# Helical contacts on segregation and condensation protein B

## The site and the starting design

The most distinctive residue of this site was a tyrosine, an aromatic ring bearing a hydroxyl group, on a target helix. The target was segregation and condensation protein B from an Oscillospiraceae bacterium, part of the machinery that helps compact bacterial chromosomes.

Target sequence: MKEPERTAIIEALLFALAEPIEAEKISEVVGCEVGEAVSAIEKLKTKLERENRGIRILKLAGRYQMSTADEFKEYVEKALDNRRNTPLSQAALEVLSIIAYNQPVSRSFIDRIRGVDSSSSVSNLLSKDLITEAGRLDLPGRPVSFKTTDTFLRCFGLSDLTQLPPVHQENLEFSDASSTEGGEETV

The starting binder was a 69-residue minibinder of three helices.

Starting design: MTARELLAEKRELMREFKRRHRGNPELRRAMLALIFEGSALYLAKRLEGEPSEEAKERFARRMREIRER

Predicted starting complex, target first:
Amino acid sequence: MKEPERTAIIEALLFALAEPIEAEKISEVVGCEVGEAVSAIEKLKTKLERENRGIRILKLAGRYQMSTADEFKEYVEKALDNRRNTPLSQAALEVLSIIAYNQPVSRSFIDRIRGVDSSSSVSNLLSKDLITEAGRLDLPGRPVSFKTTDTFLRCFGLSDLTQLPPVHQENLEFSDASSTEGGEETV
Amino acid sequence: MTARELLAEKRELMREFKRRHRGNPELRRAMLALIFEGSALYLAKRLEGEPSEEAKERFARRMREIRER
């Protein structure tokens, strides 16, 4: 394998991978010596910096990761905000709001509040990384629960969940549910 | 206003919000709170026929606050 081809393959791998990777793993994938992989990565890293490219290679605890250049952070964040602002459907927003204010919750809890099946909205929110599974509840059937993610916090500009606007979750709406639900005042 | 009318107004506000989305996290958060309270209002309507006047007024006030942003 020629060195220019090796460097191009490494560039593609770092671009495609979501997390830092060791040079040893890269050398295994490419089929070269670790030293050859390190040399190619470091040469590429230096070239990107020298040419003031929008993409950089970061070295983190002996691992390599491709990332956008920090000096262009404001432009990247602005574009990502526009992507994150792609509208969720009304159903997806309803499901997200229920999870955000009541997490951890099961899908059946969400369905009970909404009065309709929420499975597609839950799947959509999972695919967007706005929610994630939060373990199983200690209830019959041991249902999976859901919680919001760090992606949710970033999309809503929150440092943590305590910064969510207050809502009336008090039983004022639900304590009125103790009245006429299918029953008489006499028991 | 009835809960049905308030929920219809929320739907129209949500359409407005989509057209005016400008990477505004504060508006996004306010909208999320409104949507949750709308779910609570809808649940109260289902269980009791009509939510309390207090609950309806709180909901209307939140919609007004969002429109003023």

The tyrosine is Y101 of the target. In the starting model, F36 on the binder's helix 2 lay against it. Each variant below was made from the best design so far, called the template, and compared with it. Structures were modelled, and whether an edit helped or hurt binding was likewise computed, never confirmed by measurement.

## Helix 2 over Y101 and its neighbours

The first variant carried F36->L/E54->D/R58->I. F36 touched the target's S97, I98, Y101, V167 and Q169; on helix 3, R58 lay against H168 and E54 had no lasting contact. By computation, the three edits together appeared to compromise binding, and by a large margin. The model gave no reliable placement, so no new contacts can be read. Leucine's lack of an aromatic ring may have mattered, though the edits were not separated.

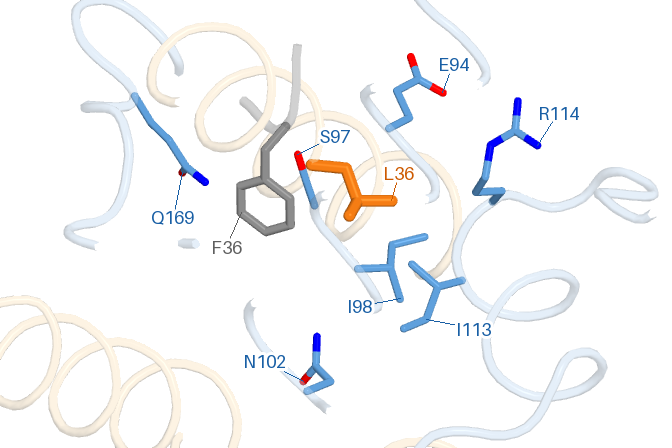
Close-up of F36->L, with the old side chain gray, the new one orange and the target's residues, including S97, I98 and Q169, blue. Dashes in these pictures mark polar contacts in a single prediction; the text goes by what most predictions agree on, which may be fewer bonds.

The next variant, F36->E/E37->D, returned to F36 and also changed its neighbour E37, whose side chain hydrogen-bonded to the backbone of H168 and rested on V167. Against the template, still the starting design, it was predicted to lose on binding, again heavily. The pose was again unreliable. A charged glutamate probably suited the largely nonpolar surroundings of position 36 poorly.

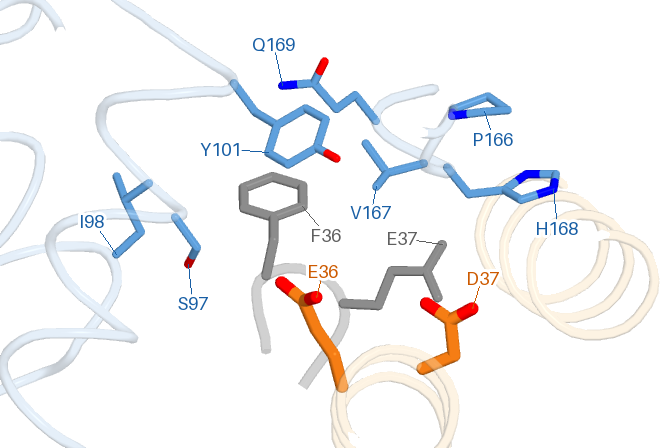
Close-up of F36->E/E37->D, laid onto the earlier design's pose, with target residues including Y101, V167 and H168.

P25->L/F36->Y followed. P25, on helix 2, only grazed F156 and G157, while F36 had the contacts already described. This variant was predicted to engage the target more strongly than the template did, by a plain margin, and became the new template. L25 now rested on F156. Y36 kept S97, I98, Y101 and V167, lost Q169 and gained a hydrogen bond to N102. The added hydroxyl is a plausible reason, but L25 may have contributed.

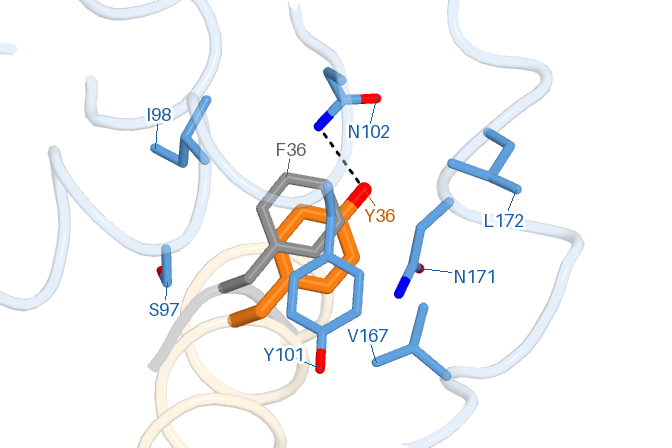
Close-up of F36->Y, with target residues including Y101, N102 and V167.

L32->V/E37->Q altered two more helix 2 residues. L32 filled space beside S97, F152 and F156; E37 held the V167 and H168 contacts. The predicted binding of this variant was far weaker than that of the template, which stayed in place. No dependable pose emerged. Valine is smaller than leucine and glutamine lacks glutamate's charge; either change could have hurt.

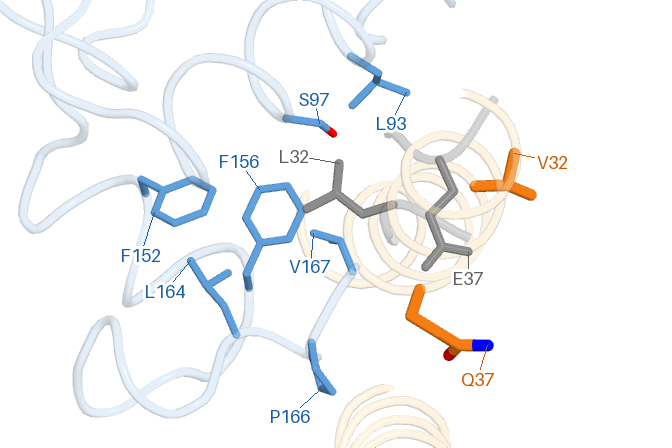
Close-up of L32->V/E37->Q, with target residues including F152, F156 and V167.

## The Q90 edge and the H168 side

M14->N/A30->E/A40->L spread its edits over two helices. M14, on helix 1, leaned on Q90; on helix 2, A30 and A40 just brushed P165 and N171. Edited this way, the binder was predicted to bind the target more strongly, again by a plain margin, and the three edits were carried forward. N14 stayed against Q90 and added a hydrogen bond to it, and E30 settled on P165. L40 made no steady contact, and a salt bridge from R58 to E170 disappeared. The polar match between N14 and Q90 may have helped, but the edits' shares are unknown.

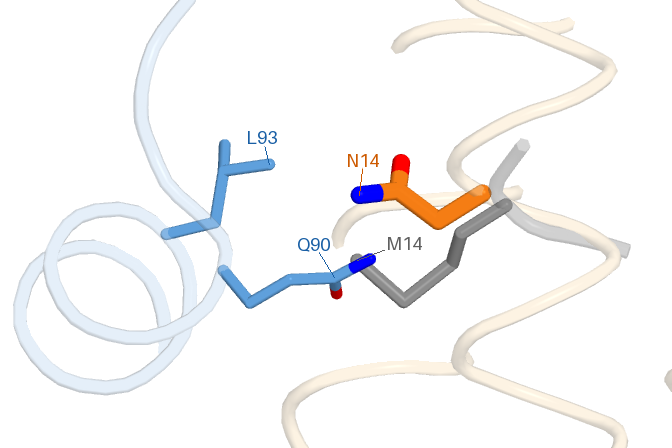
Close-up of M14->N, with the target's Q90 and L93.

K18->F/R58->Q replaced two positively charged residues. K18, on helix 1, hydrogen-bonded to the backbone of L88; R58 both hydrogen-bonded to H168 and lay against it. The predicted affinity, set against the template, came out plainly behind, so neither edit was kept. F18 touched L93 instead, and Q58 kept only its packing against H168. L25 also reached G157. The loss of two polar contacts is the likeliest reason.

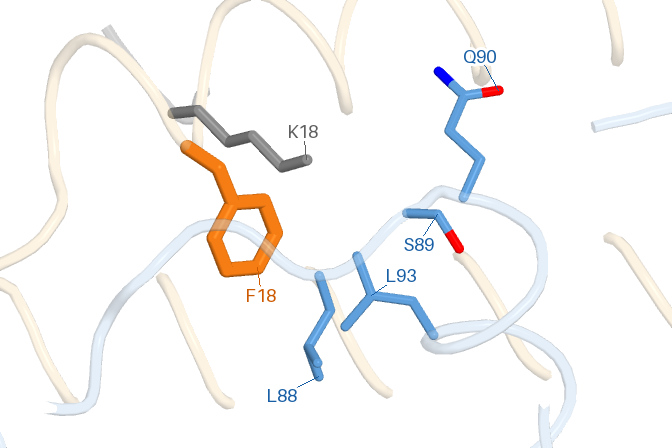
Close-up of K18->F, with target residues including L88 and L93.

## Along helix 2, from I113 to P165

S39->A/R46->L came next. S39 sat against I98, while R46's side chain hydrogen-bonded to the backbone of R112 and I113. By computation, the pair appeared to compromise binding severely, and the template was retained. A39 still met I98, but L46 merely skimmed G115. The hydrogen bonds from E37 to the H168 backbone and from R58 to H168 also vanished. Leucine cannot replace arginine's hydrogen bonds, which makes R46->L the likelier culprit.

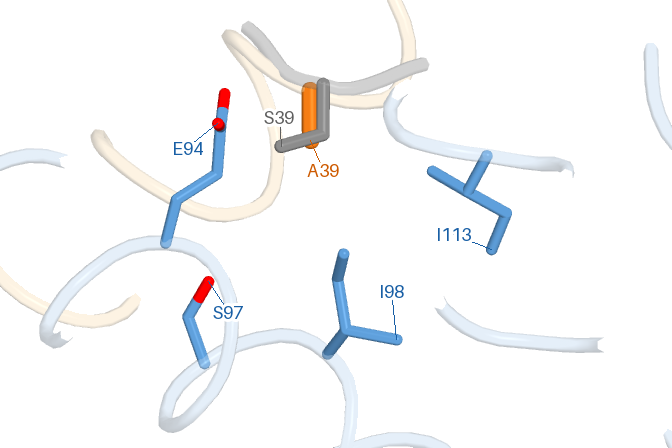
Close-up of S39->A, with target residues including S97, I98 and I113.

Y36->F/S39->P removed the hydroxyl near N102 and put a proline where S39 had touched I98. Against the template, the variant was predicted to lose on binding by a wide margin, and the template did not change. The pose could not be trusted. Since phenylalanine at position 36 had been modelled confidently in the starting design, suspicion falls more on proline, which commonly disrupts helices.

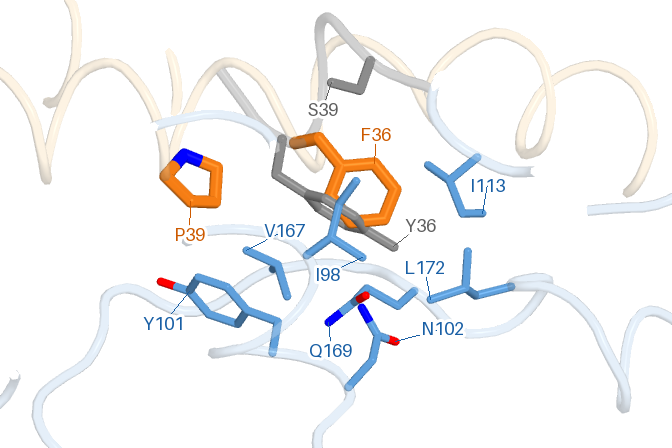
Close-up of Y36->F/S39->P, with target residues including I98, Y101 and N102.

R29->K/I35->V/L40->Q covered a long stretch of helix 2. R29 hydrogen-bonded to the backbone of F156 and G157 and lay along F156, L158 and P165; I35 touched L93 and E94; L40 had no steady partner. The variant was predicted to engage the target far less strongly than the template did, and was set aside. K29 kept only P165, V35 held both its contacts, and Q40 made only glancing ones. L25 gained G157. Lysine has fewer hydrogen-bonding groups than arginine, which may explain the loss at position 29.

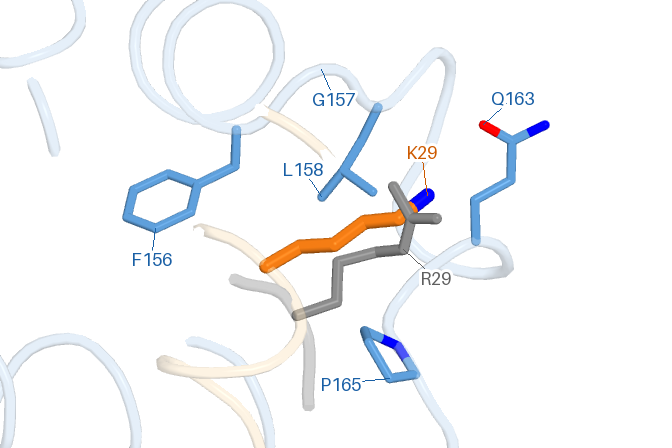
Close-up of R29->K, with target residues including F156, G157 and P165.

## From E94 to F174

K10->S/Y42->Q exchanged a helix 1 lysine that formed a salt bridge with E94 and a helix 2 tyrosine that lightly touched I113 and R114. The predicted binding of this variant was about on par with that of the template, which remained the reference. Neither new side chain held a steady contact. R11's backbone hydrogen bond to Q90, N14's packing there and E37's bond to the H168 backbone were also lost. The contacts alone do not explain the tie.

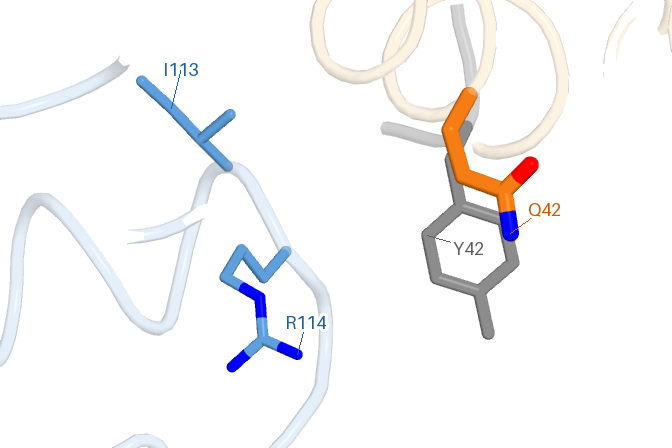
Close-up of Y42->Q, with the target's I113 and R114.

K10->A/R28->S/L43->D again removed the lysine facing E94. On helix 2, R28 hydrogen-bonded to the backbone of C155 and lay on F156, while L43 nestled against I113 and F174. With these edits, the binder was predicted to bind the target less strongly, by a plain margin, and the template stood. A10 touched nothing steadily, S28 kept only F156 and D43 only I113. R46 gained G115, while the losses at R11, N14 and E37 matched those of the preceding variant. That variant had lost the salt bridge without a predicted penalty, so R28->S and L43->D are the stronger suspects.

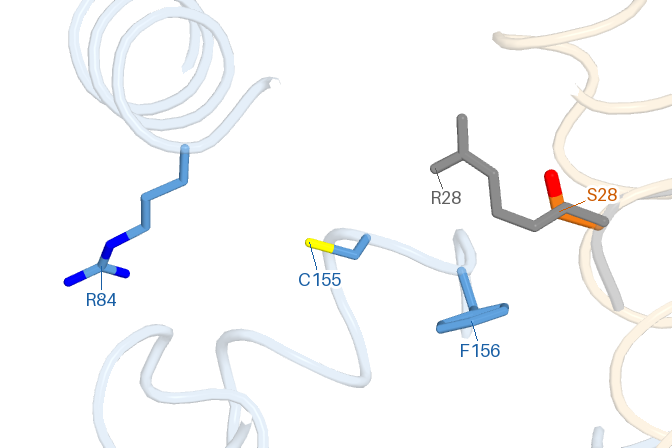
Close-up of R28->S, with the target's R84, C155 and F156.

## The P165–H168 loop and the Q90 edge

E30->N/E37->D/R62->M changed three residues facing this loop. E30 rested on P165, E37 reached V167 and the H168 backbone, and R62, on helix 3, hydrogen-bonded to the backbone of P166. The predicted affinity, set against the template, came out far behind, and nothing was carried forward. The model offered no firm pose. Methionine cannot reproduce arginine's side-chain hydrogen bonds, and aspartate is shorter than glutamate, but the edits cannot be ranked.

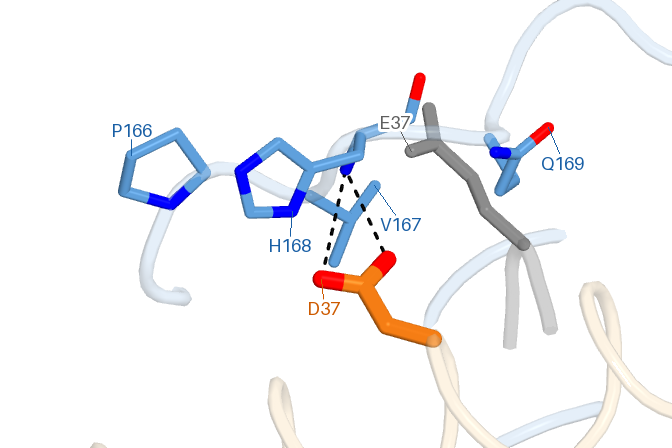
Close-up of E37->D, with the target's P166, V167, H168 and Q169.

N14->D/Y36->L combined the residue bonded to Q90 with the one over Y101. By computation, it appeared to compromise binding greatly, leaving the template as it was. The binder shifted: D14 had no steady contact and L36 kept only Y101. K10's salt bridge and R11's contacts with Q90 were lost too. Losing the aromatic ring at position 36 is one plausible cause, though N14->D was not tested separately.

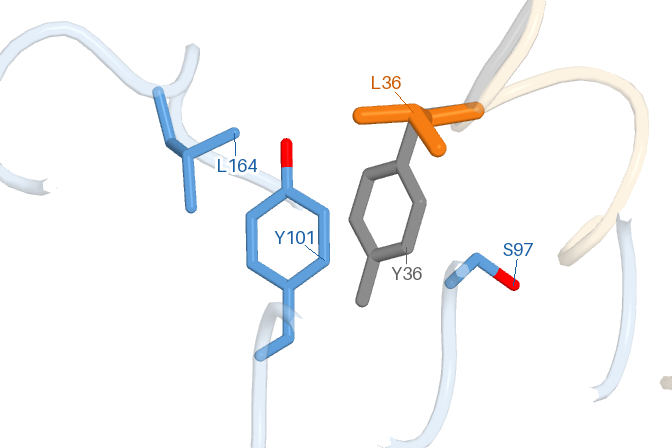
Close-up of Y36->L, with the old binder laid onto the new pose and the target's S97, Y101 and L164.

L40->I/R46->K paired a residue without a steady contact with the arginine bonded to the backbone of R112 and I113. Against the template, it was predicted to lose on binding, plainly rather than drastically, and was not adopted. I40 found L172 and L32 gained L96, but K46 only grazed G115. N14's contacts with Q90 and R58's hydrogen bond to H168 also went. Lysine's smaller hydrogen-bonding capacity may again have counted.

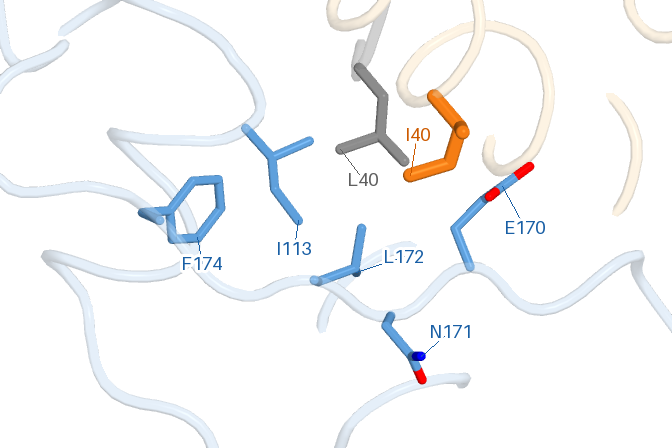
Close-up of L40->I, with target residues including I113, N171 and L172.

## Y101, the I113–F174 patch and the loop

Y36->I/Y42->E/R62->F edited the residue over Y101, the one brushing I113 and R114, and the arginine bonded to the P166 backbone. This variant was predicted to engage the target much less strongly than the template did, and the template was kept. No believable pose was available. Isoleucine lacks both the ring and the hydroxyl of tyrosine, a likely handicap, but R62->F may have weighed as much.

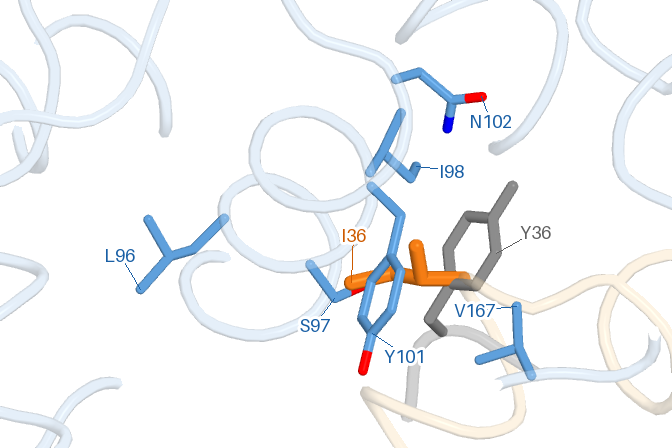
Close-up of Y36->I, laid onto the earlier design's pose, with target residues including S97, Y101 and N102.

L43->W/R58->Q/R62->Y replaced the leucine against I113 and F174, the arginine at H168 and the arginine at the P166 backbone. Its predicted binding was far weaker than that of the template, which was unchanged. Again, the new contacts could not be resolved. Tryptophan is much bulkier than leucine and may not have fitted, but the fault could lie with any of the edits.

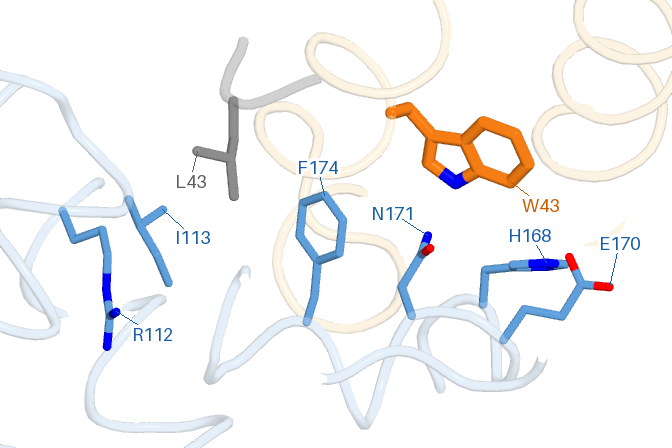
Close-up of L43->W, laid onto the earlier design's pose, with target residues including I113 and F174.

The best design overall was therefore the template set by M14->N/A30->E/A40->L, which also carried P25->L/F36->Y. Its predicted binding was far stronger than that of the starting design.

Final design: MTARELLAEKRELNREFKRRHRGNLELRREMLALIYEGSLLYLAKRLEGEPSEEAKERFARRMREIRER

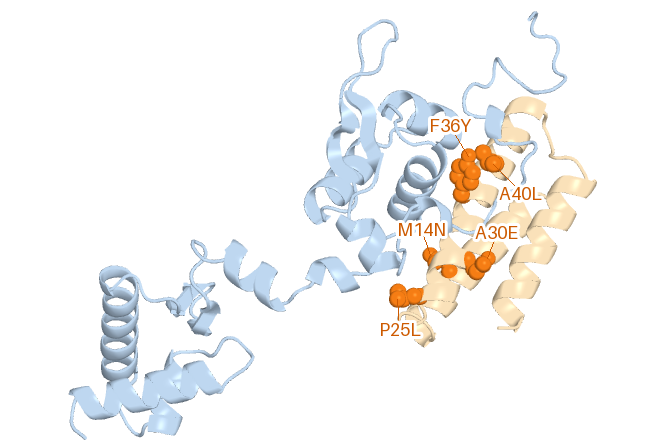
The whole final complex, with the target pale blue, the binder pale orange and the side chains that differ from the start shown as orange spheres.

## What this target wants from a binder

The predictions favor an aromatic side chain at position 36, over Y101, with tyrosine preferred to phenylalanine, although that gain came together with P25->L. Leucine, isoleucine and glutamate there all appeared in heavily losing variants.

Around this center, they favor arginines at 28, 29, 46 and 62, whose side chains hydrogen-bond to the target's backbone. Lysine was not an adequate substitute in the variants that tried it at 29 and 46. Glutamate suits position 37: aspartate and glutamine there always accompanied large losses, though never alone. K18 and R58 also seem worth keeping, with the same reservation.

Leucines at 32 and 43 fit the nonpolar patches near F156 and F174; a smaller residue at 32, and a charged or much larger one at 43, featured in losing variants. Asparagine at 14 suits Q90, while aspartate there is doubtful. K10 looks more replaceable, since its salt bridge was lost without a predicted cost when serine took its place alongside Y42->Q. Proline within helix 2 at position 39 is best avoided. Because nearly every variant combined edits, these preferences are best tested one position at a time.